Designing a nanobody against a toxin from Bacillota

The surface covered by this nanobody combined a largely polar, helical region with a patch of beta strands carrying both hydrophobic and acidic side chains. It belonged to the target, the toxin component of a Bacillota toxin-antitoxin system.

Target: MLTDLFLAQLKQWAAEDPEITALLVVGSYARGTNKADSDLDLVILTSRKADMVKGPSFVARFGDVERQQTEEYGACTSVRAWYRDGREIEFGLVEPSWASVPLDSGTHRVLSDGYLVLADKEGLFTDLKL

Starting nanobody: QVQLQESGGGLVQPGGSLRLSCAASGSSFSDYFLGWYRQDPGKGRELVALITRSGNTEYAGSVKGRFTISRDNAKNTVYLEMSSLKPEDTAVYYCNAEKEKFGAVIRSFWGQGTQVTVSS

Structure prediction before any mutation:
């Protein structure tokens, strides 16, 4: 699922949108324990969370969307997309304060479990201590 | 559905050691955060140790350096190695498995508990 082309698409999206502060891979892909049927889990730090949840057209950037669903996970709102090509991606939208130190326990657990930084415009993760 | 069973509790002298085990049945542990909690009668449960899906660990300050949590996903088992035991470690110890997504707990399972008594 994380091809060089798809990684470039994700990084380009984050670079083009001034309201995206950071973009992370989390979950099994970040841990290196993903299976063929694993969904890809992303965390997007954005000042436009409410707008992106309300109008989640950004998911169409990455392919033909067959189905999508919004789910709430505390400070994170997930826009889950199933693409016609069989990819399943969860776009976890959070406010930039999600990464504010001292980290709340939820953020600490996500990051301690494993993460990869695809974009970090403000250096939030450069010297982060867990 | 996950069912958890603790073992390895008992009576031990101060300064002694115990190894607690917690075995799961019903489904694989590999997608769970695993933890050990302890409780005195009439009080809330206190986190003792936590291990993430990637194997990173966190400990209560009172046990840091004395206790070690580990997991064996192939055996569906989580362990707590307890050393340099003190009378204040006396409690019922509970195994916990939590399924989390984006930092939110979406499922939580508890064992029945095993008594640890540290006494002269």
């Amino acid at each position: 699922m994380l091809t060089d082309l798809f990684l470039a698409q994700l990084k380009q999206w984050a670079a083009e949108d001034p309201e995206i502060t950071a973009l992370l891979v989390v979950g099994s892909y970040a841990r290196g324990t993903n299976k063929a049927d694993s969904d890809l889990d992303l965390v997007i730090l954005t000042s436009r969370k409410a707008d992106m949840v309300k109008g989640p057209s950004f998911v169409a950037r990455f392919g033909d969307v067959e189905r999508q669903q919004t789910e709430e996970y505390g400070a994170c709102t997930s826009v889950r997309a199933w693409y016609r090509d069989g990819r399943e991606i969860e776009f976890g939208l959070v406010e930039p304060s999600w990464a504010s130190v001292p980290l709340d326990s939820g953020t600490h657990r996500v990051l301690s479990d494993g993460y990869l930084v695809l974009a970090d415009k403000e250096g939030l993760f450069t010297d982060l201590k867990l | 559905q996950v069912q958890l069973q603790e073992s390895g509790g008992g009576l031990v002298q101060p300064g002694g050691s115990l190894r607690l085990s917690c075995a799961a049945s019903g489904s694989s542990f590999s997608d769970y955060f695993l933890g050990w909690y302890r409780q005195d009668p009439g009080k809330g449960r206190e986190l003792v140790a936590l291990i993430t899906r990637s194997g990173n660990t966190e400990y209560a300050g009172s046990v840091k350096g004395r206790f070690t949590i580990s997991r064996d996903n192939a055996k569906n088992t989580v362990y707590l190695e307890m050393s340099s035991l003190k009378p204040e470690d006396t409690a019922v110890y509970y195994c916990n498995a939590e399924k989390e997504k984006f930092g939110a707990v979406i499922r939580s399972f508890w064992g029945q508990g095993t008594q640890v008594t540290v006494s002269s």

Numbering is sequential along each chain rather than by an antibody scheme. Every structure and outcome here came from computation, not from experiment.

At the start, the binder's CDR1 and CDR2 loops met the target's helical residues R31, R109, S112 and D113, while CDR3 reached from R109 to the strands around target Y73 and E90. Each step tested one binder substitution against the working design, the best sequence so far.

Step 1. S54E replaced a CDR2 serine that lay against target R31 and made backbone-mediated hydrogen bonds with target D113. I'd call it a clear loser for predicted binding. The glutamate formed a salt bridge with R31 but lost the bonds to D113, which probably mattered more.

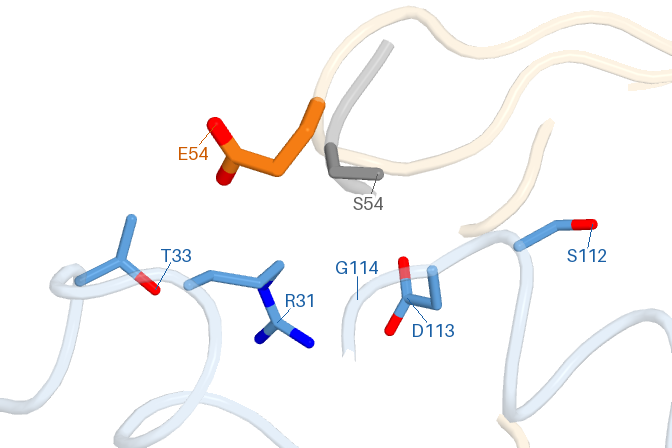
S54E near target R31, S112 and D113, with the old side chain gray, the new one orange and target residues blue. Only one of the repeated predictions is pictured each time, with dashes for its possible hydrogen bonds; the description keeps to bonds found in a majority of the models.

Step 2. E58H changed a CDR2 glutamate that only grazed target H108. Following it, the binder was expected to hold the target about as tightly as the working design. Histidine made the same marginal contact, suggesting that this position contributed little.

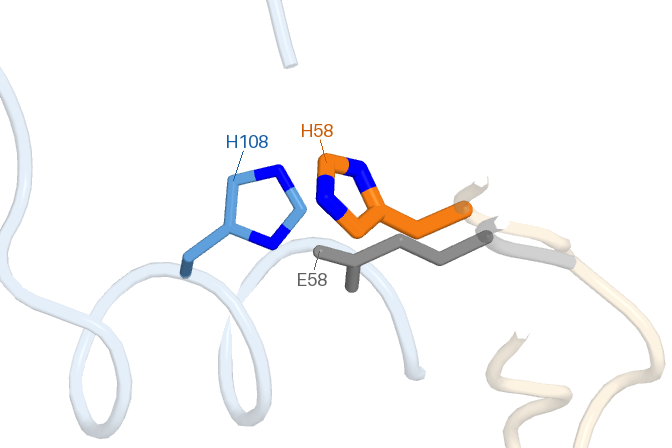
E58H beside target H108.

Step 3. L50S shortened a CDR2 leucine that brushed target R109. Its predicted standing was level with the working design. Serine made no lasting contact, but there had apparently been little to lose.

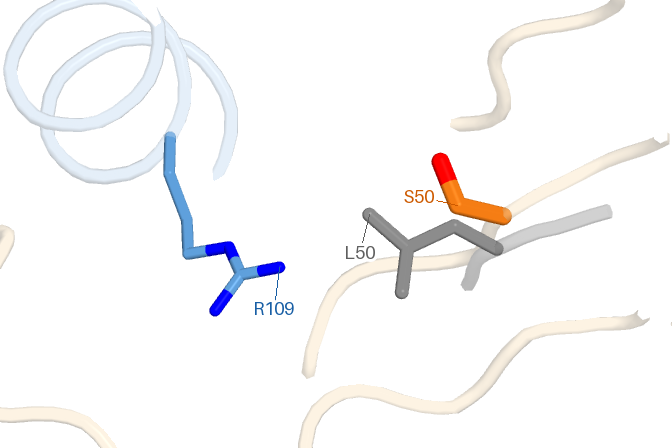
L50S beside target R109.

Step 4. F102K replaced the CDR3 phenylalanine nestled among target D41, V43, Y73, C76, S78, E90 and G92. Against the working design, it was predicted to leave a poorer binder. Lysine kept part of the packing, paired with E90 and hydrogen-bonded to the backbone of target L42. Those polar gains seemingly could not replace a broad aromatic ring.

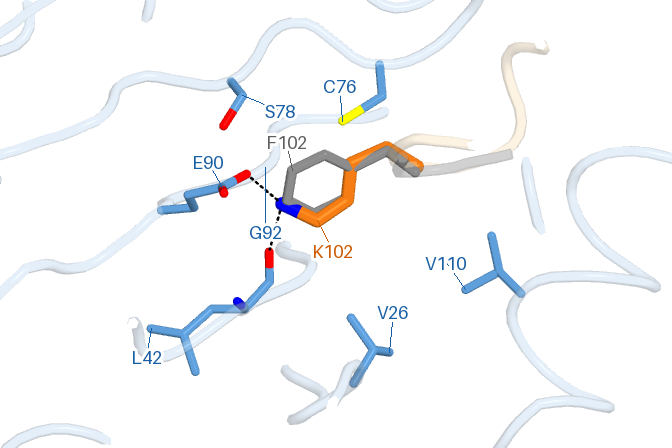
F102K among target L42, C76, S78, E90 and G92.

Step 5. V105I enlarged a CDR3 valine that had only slight contact with target R109. The binder bearing it performed like the working design in the predictions. Isoleucine rested more fully against R109, evidently too small a gain to matter.

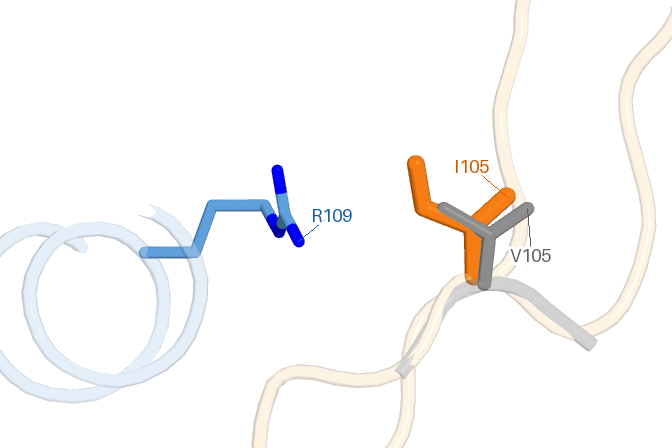
V105I beside target R109.

Step 6. F102V put a small, branched side chain in place of the ring lying on the target's strands. I'd call it a heavy loser for predicted binding. The complex could not be modelled with confidence, so the new contacts were unknown. Valine may have been too short to fill the site.

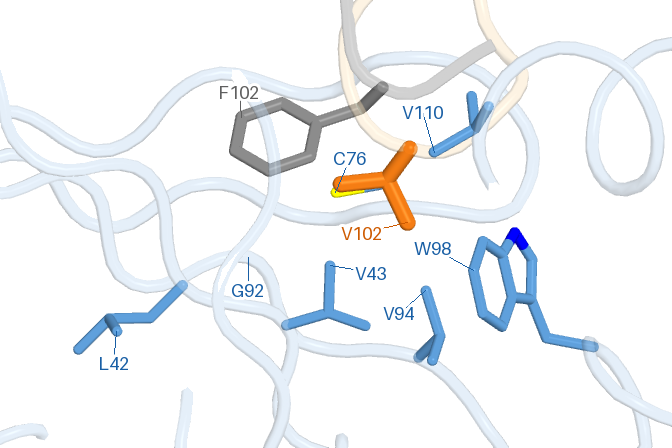
F102V with target L42, V43, C76 and G92.

Step 7. E100Y replaced a CDR3 glutamate that lay along target R109 and formed a salt bridge with it. Following the change, predicted binding stayed about the same. Tyrosine leaned on R109 and hydrogen-bonded to it, suggesting that a charge pair was not essential here.

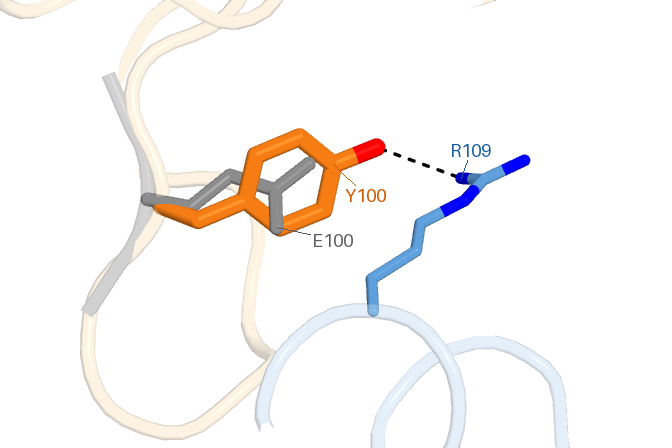
E100Y beside target R109.

Step 8. E58D shortened the CDR2 glutamate at the fringe of target H108. In computed binding, it matched the working design. Aspartate also just skimmed H108, consistent with a tolerant position at the edge of the interface.

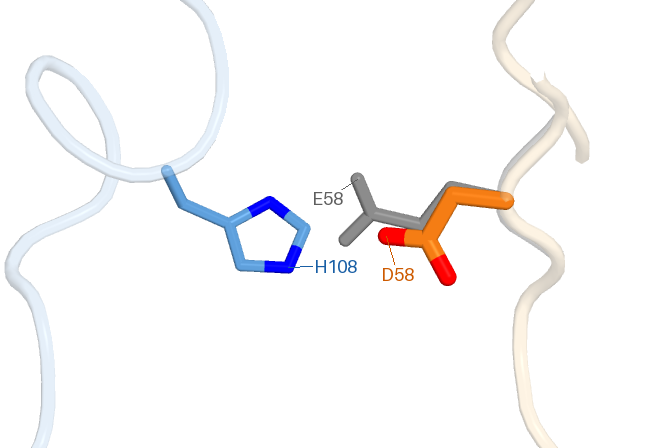
E58D beside target H108.

Step 9. F33Q removed a CDR1 ring that rested on target R109 and D113. Against the working design, it was predicted to leave a far poorer binder. Glutamine scarcely reached R109. Binder T52 also lost its packing on D113, and binder S54 lost its contact with target R31 and one hydrogen bond to D113. The ring therefore seemed to help seat CDR2 as well.

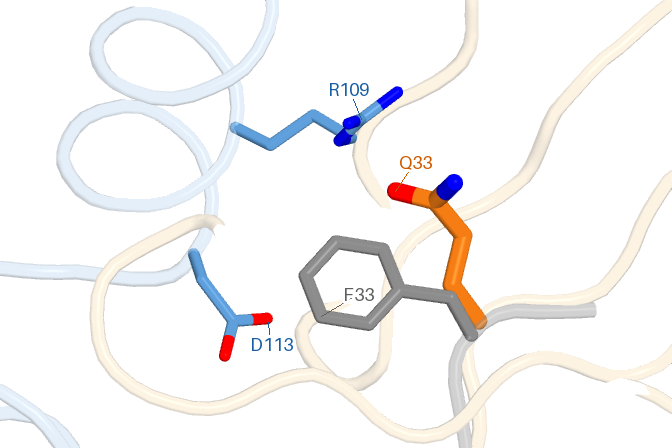
F33Q near target R109 and D113.

Step 10. S54Y placed a bulky ring at the CDR2 serine that touched target R31 and bonded to D113. The binder bearing it fell far short of the working design in predicted binding. Tyrosine contacted both residues and hydrogen-bonded to R31, but the serine's bonds to D113 vanished. Binder T52 and R53 lost contacts too, so the bulk probably displaced the loop.

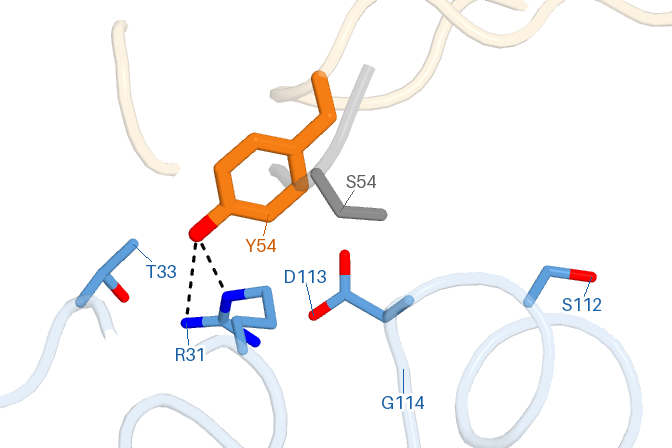
S54Y near target R31, S112 and D113.

Step 11. D31E lengthened a CDR1 aspartate that was barely within reach of target R31. I'd call it neutral for predicted binding. The contact remained faint, and the extra length produced no salt bridge.

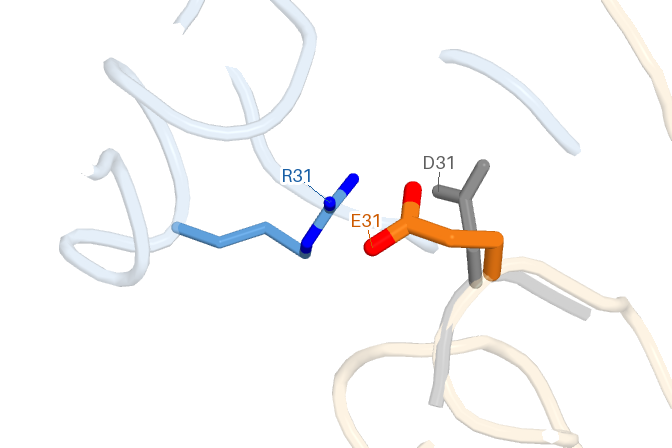
Binder substitution D31E beside target R31.

Step 12. F33Y added a hydroxyl to the CDR1 ring resting on target R109 and D113. Following it, the binder was predicted to bind less tightly. Tyrosine kept both contacts and gained a hydrogen bond to the R109 backbone, so the contacts did not explain the decline. One possibility was the cost of burying a polar group.

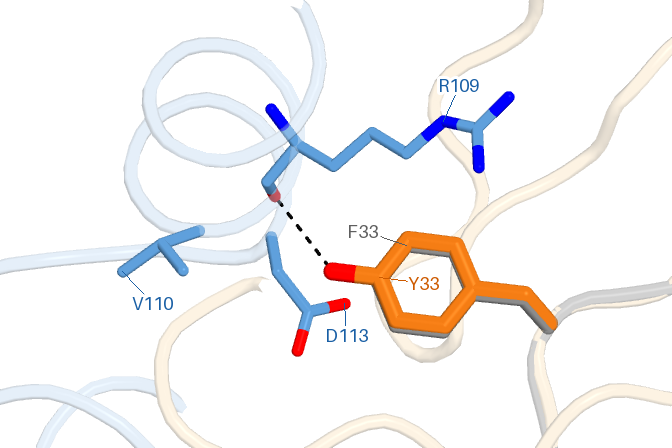
F33Y near target R109, V110 and D113.

Step 13. E98D shortened a CDR3 glutamate that had no consistent contact with the target. In predicted binding, it outperformed the working design and was carried forward. Aspartate made no consistent contact at this stage either, leaving the gain unexplained, although an effect on loop shape was conceivable.

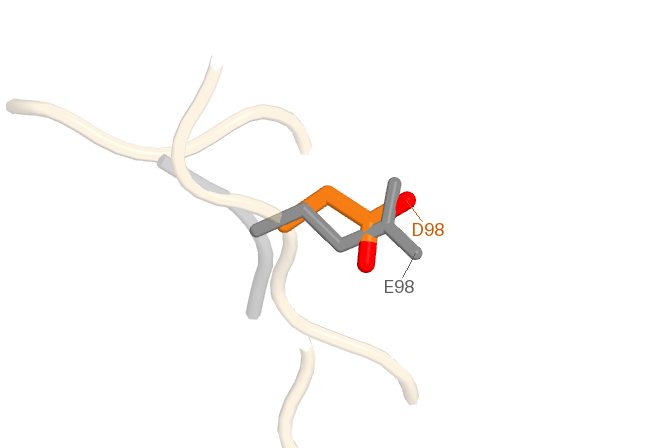
Binder substitution E98D, with no target residue near enough to be drawn.

Step 14. F102L exchanged the CDR3 ring on the target's strands for a branched aliphatic side chain. Against the working design, it was predicted to leave a much poorer binder. Leucine touched only target Y73 and C76. Together with the valine and lysine results, this suggested that the site needed reach and shape, and that hydrophobicity alone was insufficient.

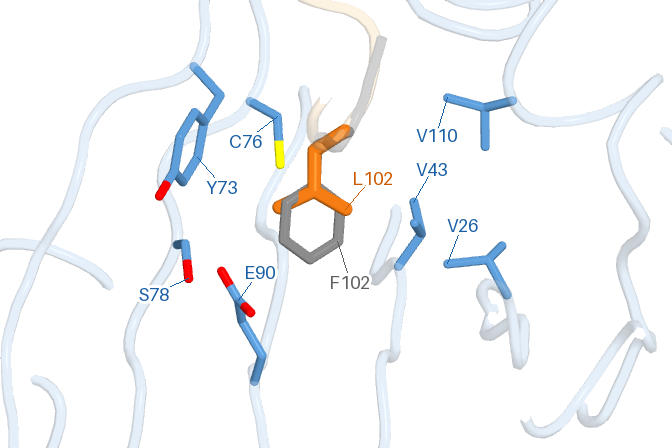
F102L among target V43, Y73, C76, S78 and E90.

Step 15. L50W enlarged the CDR2 leucine, which in the current working design had no persistent target contact. The binder bearing it outperformed that design in the predictions, so the substitution joined E98D. Tryptophan spread across target H108, R109 and S112. Its large ring probably bridged a gap that leucine and serine had left open.

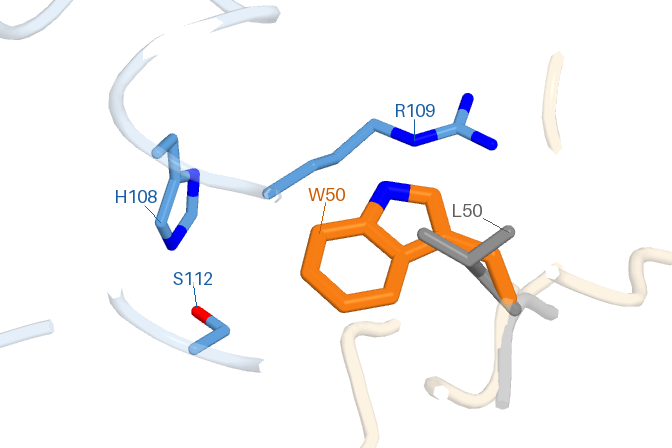
L50W beside target H108, R109 and S112.

Step 16. E100I replaced the CDR3 glutamate that formed a salt bridge with target R109. I'd call it a winner for predicted binding, and it entered the working design. Isoleucine packed against R109, whose side chain offers a nonpolar stalk as well as a charged tip. Elsewhere, binder S54 gained packing on target D113, and the backbone of binder F102 hydrogen-bonded to target W98. A snugger overall fit may thus have outweighed the lost salt bridge.

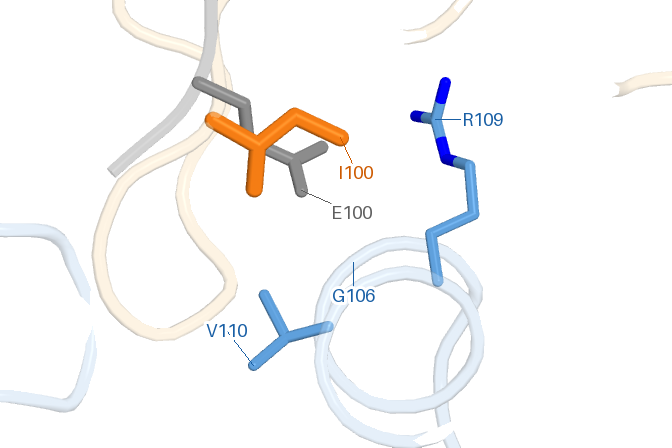
E100I near target G106, R109 and V110.

Step 17. S54D put a short acid at the CDR2 serine, which now lay against target R31 and D113 and still hydrogen-bonded to D113. Following it, the binder was expected to bind less tightly. Aspartate kept the R31 contact and its own backbone bond to D113, but lost the packing on D113 and the bond to that residue's backbone. Binder R53 also slipped off R31. All three replacements had lost the bond to the D113 backbone, which suggested a specific role for serine's small hydroxyl side chain.

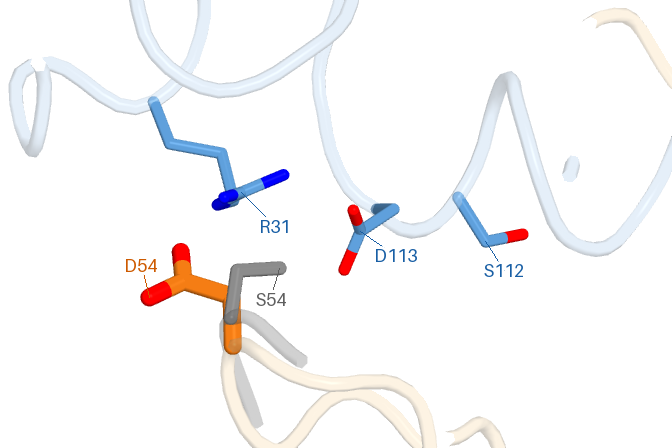
S54D near target R31, S112 and D113.

The best design overall carried L50W+E98D+E100I and was predicted to bind far better than the start, with a confidently modelled interface. In this complex, binder D98 formed a salt bridge with target R109, which it had not done when introduced, and binder E58 rested on target H108.

Final nanobody: QVQLQESGGGLVQPGGSLRLSCAASGSSFSDYFLGWYRQDPGKGRELVAWITRSGNTEYAGSVKGRFTISRDNAKNTVYLEMSSLKPEDTAVYYCNADKIKFGAVIRSFWGQGTQVTVSS

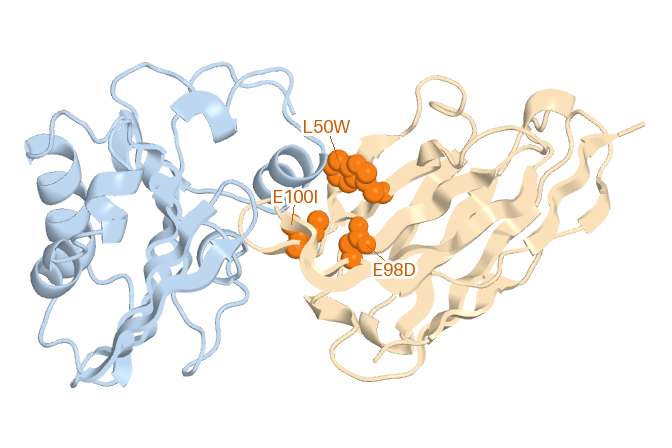
The final complex, with the target pale blue, the binder pale orange and side chains that differ from the start as orange spheres.

For this target, the predictions favored phenylalanine at binder position 102, covering the target's strands, and at 33, against target R109 and D113. They favored serine at 54, hydrogen-bonded to D113. Around target R109, they preferred a large aromatic at binder position 50, a short acid at 98 and a branched hydrophobic side chain at 100. Binder T52, R53, N56 and K101 also contacted the target but were never varied, while binder positions 31, 58 and 105 tolerated the changes tried.

The changes to avoid were aliphatic or charged replacements at binder position 102, added polarity at 33, and acids or bulk at 54. At those positions, a new salt bridge or hydrogen bond never made up for replacing the original side chain in predicted binding.